The starting design is an 80-residue helical minibinder set against a DUF3887 domain-containing protein from Roseovarius.

Target: MKLSHWCSAVVLAVGLGLSASGVTAQETPVFKNYDDMRAQLDELMMSRQIAAVMNRFGGSSDLSAEQVEQLEARMRDMFPIDFKHVDVMRVDEMGGGWSQELYAYWTGLNYVFVTVLLHQREDNLVALNIKFNTDFYKLIGSF

Starting design: SEEELEIVNQMLELLKEIEEFLKEAEKEEETEELKKKKKAAKRLIKILDKILVNFMMNGELEISESDEEEIQRYIEIIAQ

In silico complex, binder last:
């Protein structure tokens, strides 16, 4: 889909032209250990606090805090209850303390998939990337 | 991309306007014309929400040709 078609399809003229040049600073996603990382991730994901996940794991670097909050509100409308279950679907160990993991958070027929890139160090665990998708196949292609 | 972020901002602002339109429309006496506009506004919200949530989750702004056509049609109905 070419974005230039968007300009012809919508009268967005509301006089609120916003700059696209938002940049946000993010925390370094360092955890005491794997269990600490999982406890924090699972708590935030299962309560649908996506903005908090992005802030903690660095997944929202291209979006302003306001954009993230607005989109989280839309996500809560789409998924109106907390996720009650989590499964670890895949763990790929790459050597040197590196791994990539894939999780499914779900309740009923509502699913969100998450992948993280992890680096286990002597004294801590670093999460270097986090991605989400409701479409498993879009996410597994990045795995 | 900066282009995609601009479109996301425009969609969020459009959603605010549509929601305000629906809020004000609930105060008016219902005509067939107003009923048609309210229906179009509700459908437009659903399309925009789908696109925006997928952008947040996928990192890519994906708008189909069918979505573009429906968005334009619903905006035209509301703006009449």
């Amino acid at each position: 889909m070419k974005l230039s078609h968007w300009c012809s399809a919508v009268v967005l003229a509301v006089g609120l032209g916003l700059s696209a040049s938002g940049v946000t600073a993010q925390e370094t996603p360092v955890f005491k250990n794997y269990d600490d990382m999982r406890a924090q991730l699972d708590e935030l994901m299962m309560s649908r606090q996506i903005a908090a996940v992005m802030n903690r794991f660095g997944g929202s670097s291209d979006l302003s805090a306001e954009q993230v909050e607005q989109l989280e509100a839309r996500m809560r409308d789409m998924f109106p209850i907390d996720f009650k279950h989590v499964d670890v679907m895949r763990v790929d160990e790459m050597g040197g303390g590196w791994s990539q993991e894939l999780y499914a958070y779900w309740t009923g027929l509502n699913y969100v998939f998450v992948t993280v890139l992890l680096h286990q160090r002597e004294d801590n665990l670093v999460a270097l990337n986090i991605k989400f998708n409701t479409d498993f196949y879009k996410l597994i292609g990045s795995f | 991309s900066e282009e995609e972020l601009e479109i996301v901002n425009q969609m969020l602002e459009l959603l605010k306007e549509i929601e305000e339109f629906l809020k004000e429309a609930e105060k008016e006496e219902e005509t067939e014309e107003l009923k048609k506009k309210k229906k179009a506004a509700k459908r437009l919200i659903k399309i925009l929400d789908k696109i925006l949530v997928n952008f947040m989750m996928n990192g890519e702004l994906e708008i189909s040709e069918s979505d573009e056509e429906e968005i334009q049609r619903y905006i035209e109905i509301i703006a009449q």

The binder's second helix lays L52, V53, F55, M56 and M57 across a largely hydrophobic target surface that includes I50, L63, L71, M75, M78 and F132. Its first helix runs alongside, touching target D62, Q67 and Q70. Binder E19 and D49 form salt bridges with target R74, and binder E62 pairs with target K138.

All structures and binding effects here come from computation, not experiment. Each mutant is built on the reference, the best design so far, and compared with it.

## Mutant 1: D49W and I63Y

Once D49W and I63Y are made, the predicted interaction is undermined. Tryptophan removes the second helix's salt bridge to target R74, while tyrosine enlarges a loop residue that rested on target W6. Either could be responsible, and the mutant has no reliable pose to inspect.

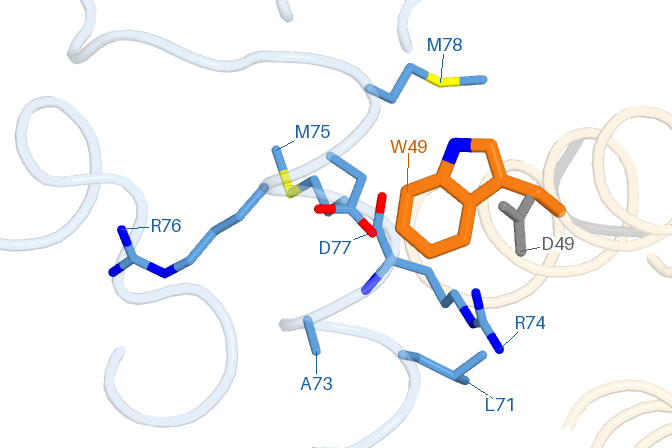
D49W (old side chain gray, new orange) is overlaid on the earlier pose near target R74, D77 and M78 (blue). Only one of the repeated predictions is pictured each time, with dashes for its possible hydrogen bonds; a bond that most other predictions lack is treated as absent in the text.

## Mutant 2: L52I

With L52I, predicted binding weakens. The leucine sat against target L71, and the isoleucine's placement is uncertain. Both are hydrophobic, so shape probably matters: isoleucine branches closer to the backbone and is less comfortable in a helix.

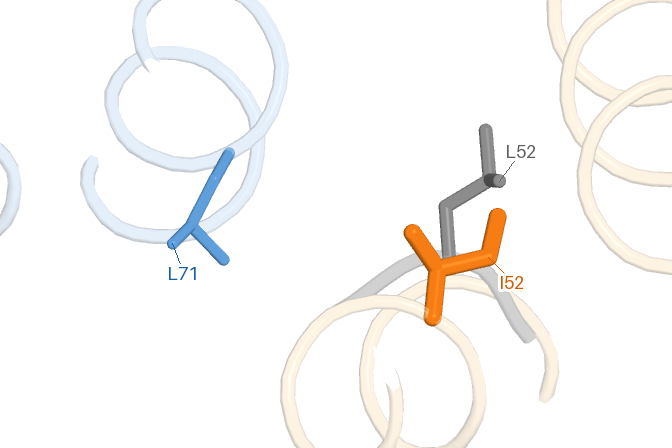
L52I is shown beside target L71.

## Mutant 3: L48K and Q72I

Relative to the reference, L48K and Q72I weaken the modelled association. Neither original residue, on the second and third helices respectively, steadily touches the target, and the new pose is unreliable. The contacts leave this loss unexplained.

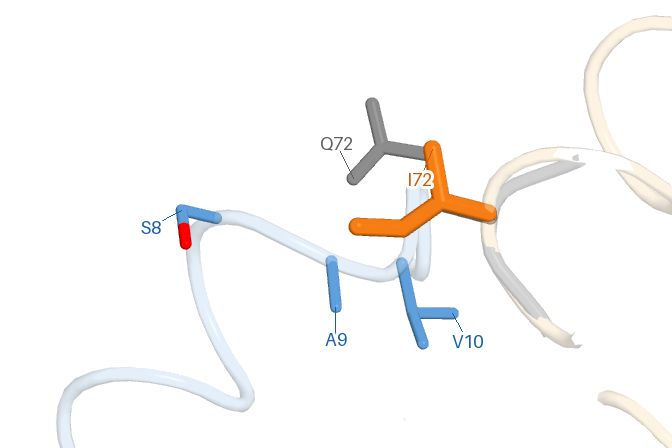
Q72I is overlaid on the earlier pose near target S8, A9 and V10.

## Mutant 4: E2Y and N58V

Once E2Y and N58V are made, the predicted interaction is roughly preserved, though the pose is uncertain. Binder E2 had no lasting contact and N58 only grazed target F132 and N133, so there may have been little to lose.

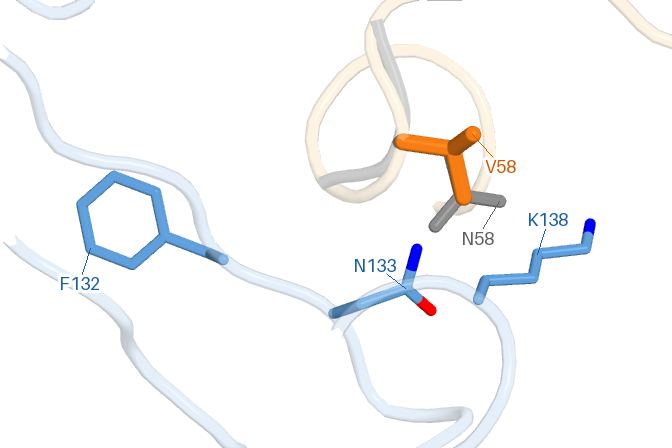
N58V is overlaid on the earlier pose near target F132, N133 and K138.

## Mutant 5: E68Q and Q72D

With E68Q and Q72D, computed binding holds about steady, again without a dependable pose. Together they relocate a negative charge along the third helix, between positions that had no consistent hold on the target.

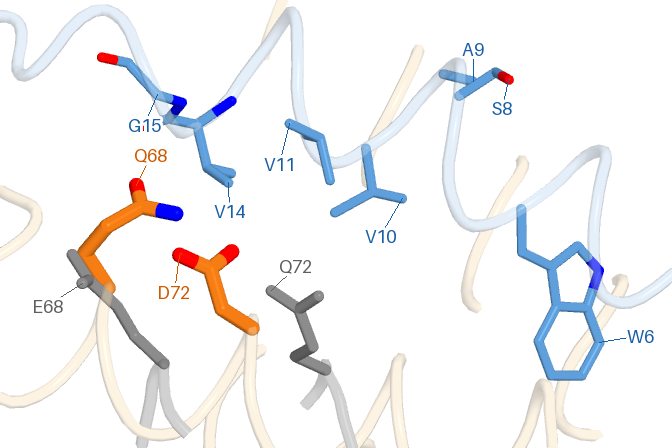
E68Q and Q72D are shown with target W6, V10, V14 and their neighbours.

## Mutant 6: D49N and M56F

Relative to the reference, D49N and M56F strengthen the predicted association. On the second helix, F56 keeps methionine's contacts with target I50, L71 and E72 and adds A51, M54 and L63, suggesting that a broad ring fills this hydrophobic patch better. Binder N49 gives up the salt bridge but lies against target R74 and M78.

The pose shifts, and binder N9 loses its hydrogen bond to target Q67. The mutations' separate shares are unknown, and both enter the new reference.

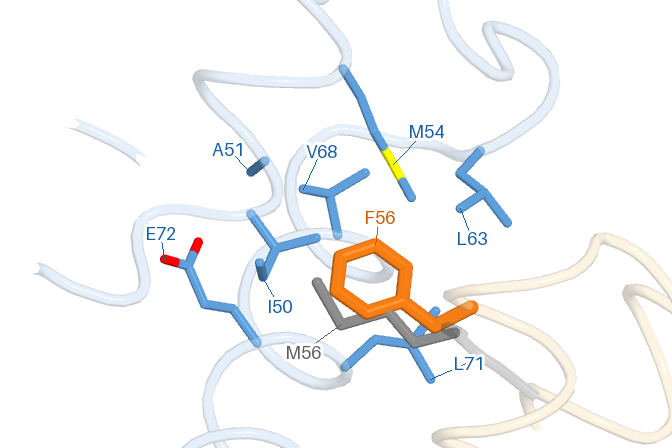
M56F is shown among target I50, A51, M54, L63, L71 and E72.

## Mutant 7: L52G and M57K

Once L52G and M57K are made, the modelled interaction is severely undermined, leaving no trustworthy pose. Glycine removes the side chain that met target L71 and tends to loosen helices. Lysine brings charge where methionine touched the nonpolar target residues V112 and F132. Both are plausible causes.

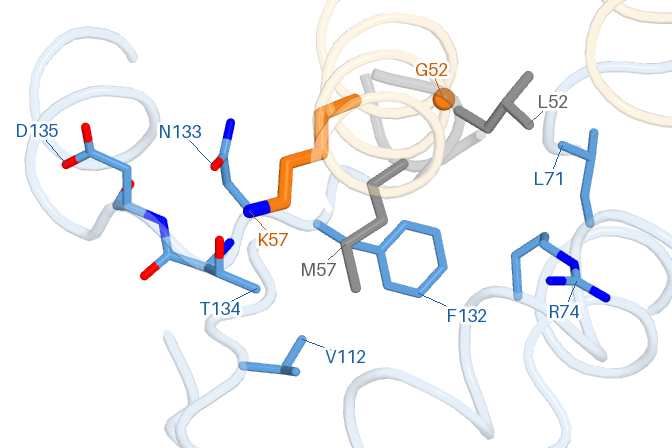
L52G and M57K are overlaid on the earlier pose near target L71, V112 and F132.

## Mutant 8: E17R and E68K

With E17R and E68K, predicted binding barely moves. Both positions previously lacked steady contacts. In a shifted pose, R17 on the first helix leans on target W6 and K68 brushes target V14. Hydrogen bonds appear elsewhere, but binder L5 leaves target D62 and L63, so gains and losses may cancel.

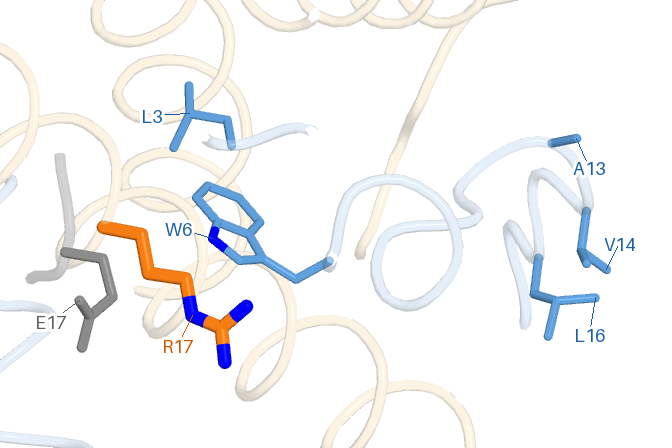
E17R is shown near target L3, W6 and V14.

## Mutant 9: L5Y

Relative to the reference, L5Y greatly weakens the computed association. This first-helix leucine nestled against target D62 and L63. Tyrosine may be too bulky there, although no reliable pose is available to confirm a clash.

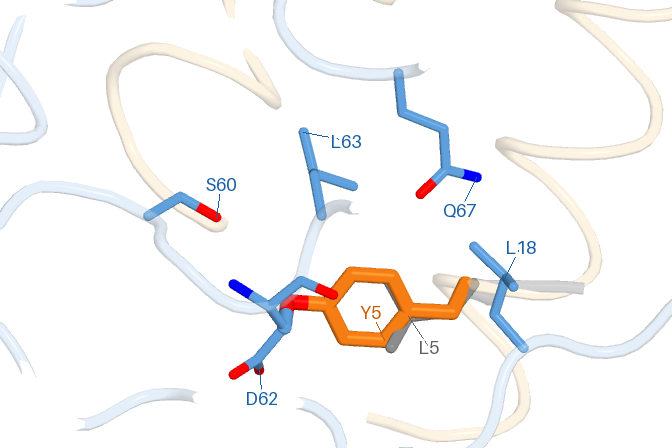
L5Y is shown near target D62, L63 and Q67.

## Mutant 10: E17Q and E68I

Once E17Q and E68I are made, the predicted interaction stays much the same. The pose shifts, but binder Q17 only skims target W6 and V10, and I68, like the glutamate before it, finds no steady partner. Both positions seem tolerant.

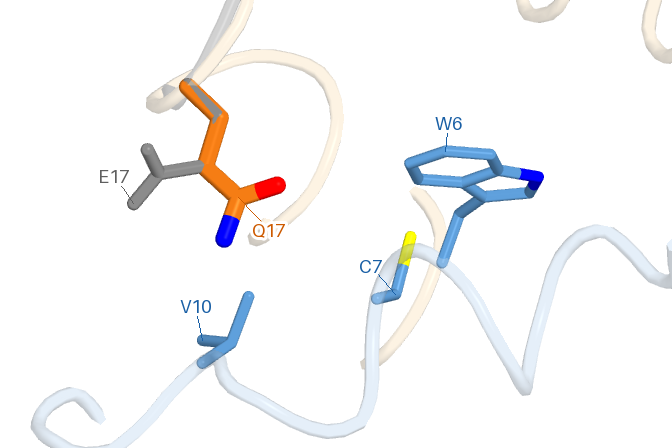
E17Q is shown near target W6, C7 and V10, with the old binder overlaid on the new pose.

## Mutant 11: L12Y and M57R

With L12Y and M57R, predicted binding weakens sharply and the pose becomes uncertain. Tyrosine enlarges a first-helix residue that met target Q70, while arginine puts charge beside target V112 and F132. The echo of M57K suggests that position 57 dislikes positive charge, but neither substitution was tested alone.

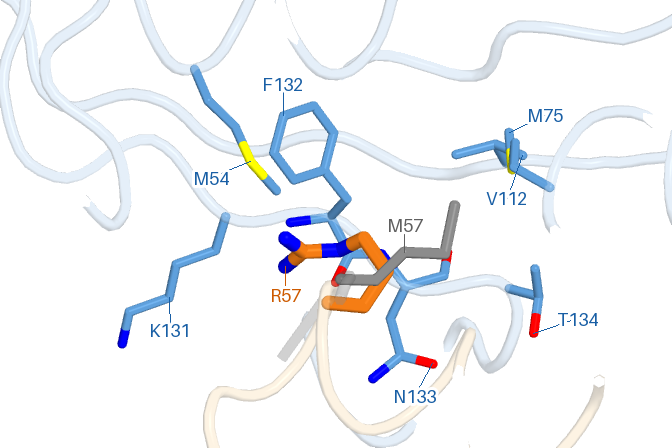
M57R is overlaid on the earlier pose near target M75, V112 and F132.

## Mutant 12: F56Y

Relative to the reference, F56Y strengthens the modelled association and is carried forward. In a shifted pose, the ring stays against target I50, A51, L71 and E72, trading M54 and L63 for M75. Its new hydroxyl allows hydrogen bonds to target E72 and the backbone of A51. These likely explain the gain, since tyrosine can satisfy polar groups while retaining aromatic packing.

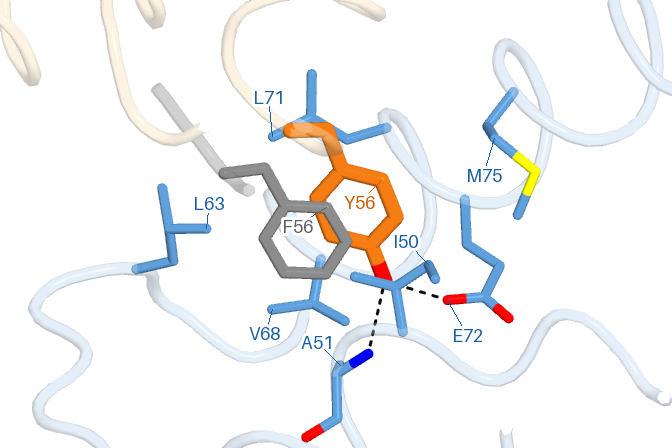
F56Y is shown among target I50, A51, L71, E72 and M75.

## Mutant 13: L15A and I18V

Once L15A and I18V are made, the predicted interaction is strengthened, and both join the reference. These first-helix side chains get smaller: position 15 goes from resting on target R74 to grazing it, and position 18 newly brushes target L3. Binder M57 also gains contact with target T134, and binder I75 with target L3. The trimming may let the binder settle better, but the contacts offer no clear cause.

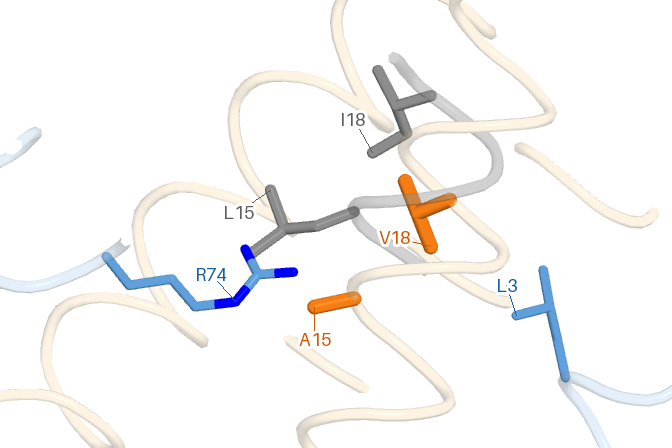
L15A and I18V are shown with target L3 and R74.

## Mutant 14: N58Y

With N58Y, computed binding weakens. In this reference, binder N58 touches target N133 and hydrogen-bonds to T134, including its backbone. Tyrosine keeps only the N133 contact, and neighbouring binder M57 loses target M75 and T134. In this setting, the ring apparently offers too little in exchange.

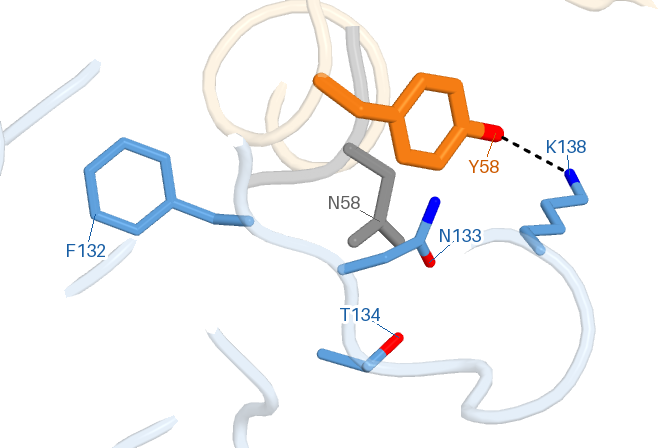
N58Y is shown near target F132, N133, T134 and K138.

## Mutant 15: E3K and Y56R

Relative to the reference, E3K and Y56R greatly weaken the predicted association. Binder position 3 has no steady contact before or after, making Y56R the likelier cause. As the pose shifts, arginine forms a salt bridge with target E72 but loses target I50 and the hydrogen bond to A51's backbone. A charge pair seems a poor substitute for the fitted ring.

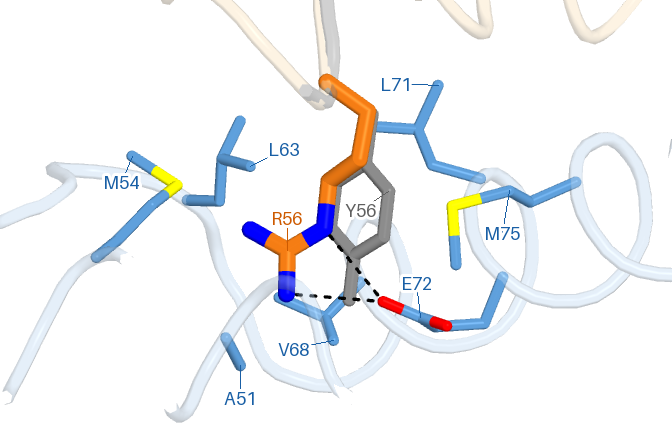
Y56R is shown near target A51, L71, E72 and M75, with the old binder overlaid on the new pose.

## Mutant 16: E19K, M57L and N58Y

Once E19K, M57L and N58Y are made, the modelled interaction is strengthened, and all are kept. Binder position 19 switches its salt bridge from target R74 to D77. Position 57 stays hydrophobic, retaining target I50 and exchanging M75 and T134 for F132 and N133. Binder Y58 gives up asparagine's hydrogen bonds but lies against target K131, N133 and L139.

The pose shifts, and binder N9 and N49 gain hydrogen bonds to target Q67 and D77, respectively. N58Y hurt the prediction alone, so its partners may accommodate it or simply outweigh its cost.

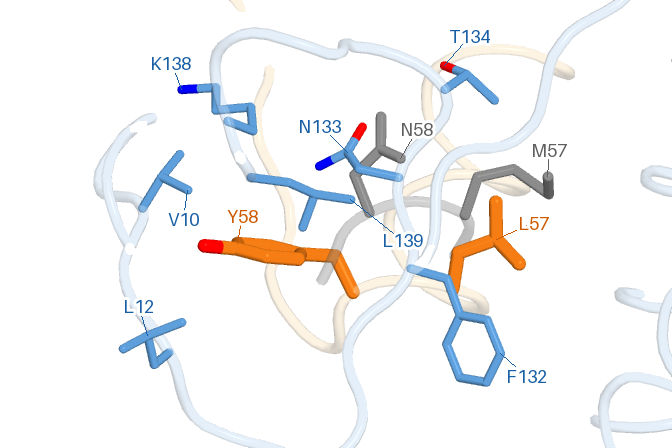
M57L and N58Y are shown near target F132, N133, T134 and L139.

## What the target wants

Mutant 16 is the best design overall, with a confidently modelled interface and far better predicted binding than the start. It carries L15A, I18V, E19K, D49N, M56Y, M57L and N58Y.

Final design: SEEELEIVNQMLELAKEVKEFLKEAEKEEETEELKKKKKAAKRLIKILNKILVNFYLYGELEISESDEEEIQRYIEIIAQ

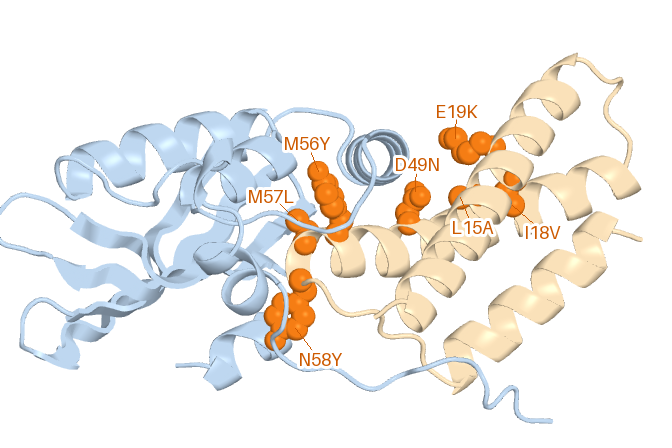
The final complex shows the target in pale blue and the binder in pale orange, with side chains that differ from the start as orange spheres.

The predictions favor a hydrophobic second helix, with binder L52, V53 and F55 covering target L63, L71, M75 and M78, and an uncharged, nonpolar residue at 57 against target I50 and F132. The clearest preference is tyrosine at binder position 56, combining ring packing with hydrogen bonds to target A51 and E72.

Around that core, the favored design has polar partners: binder N9 for target Q67, K19 for D77, N49 for R74 and D77, N54 for T134, and E62 for K138. Binder L12 rests on target Q70 and L71. Positions 17 and 68 appear flexible in their requirements, while tyrosine at 58 appears in an improved design only alongside E19K and M57L.

The predictions argue against isoleucine at binder position 52 and tyrosine at 5. With less certainty, because these came in pairs, they also disfavor positive charge at 56 or 57, glycine at 52, and bulky aromatics at 12 or 49.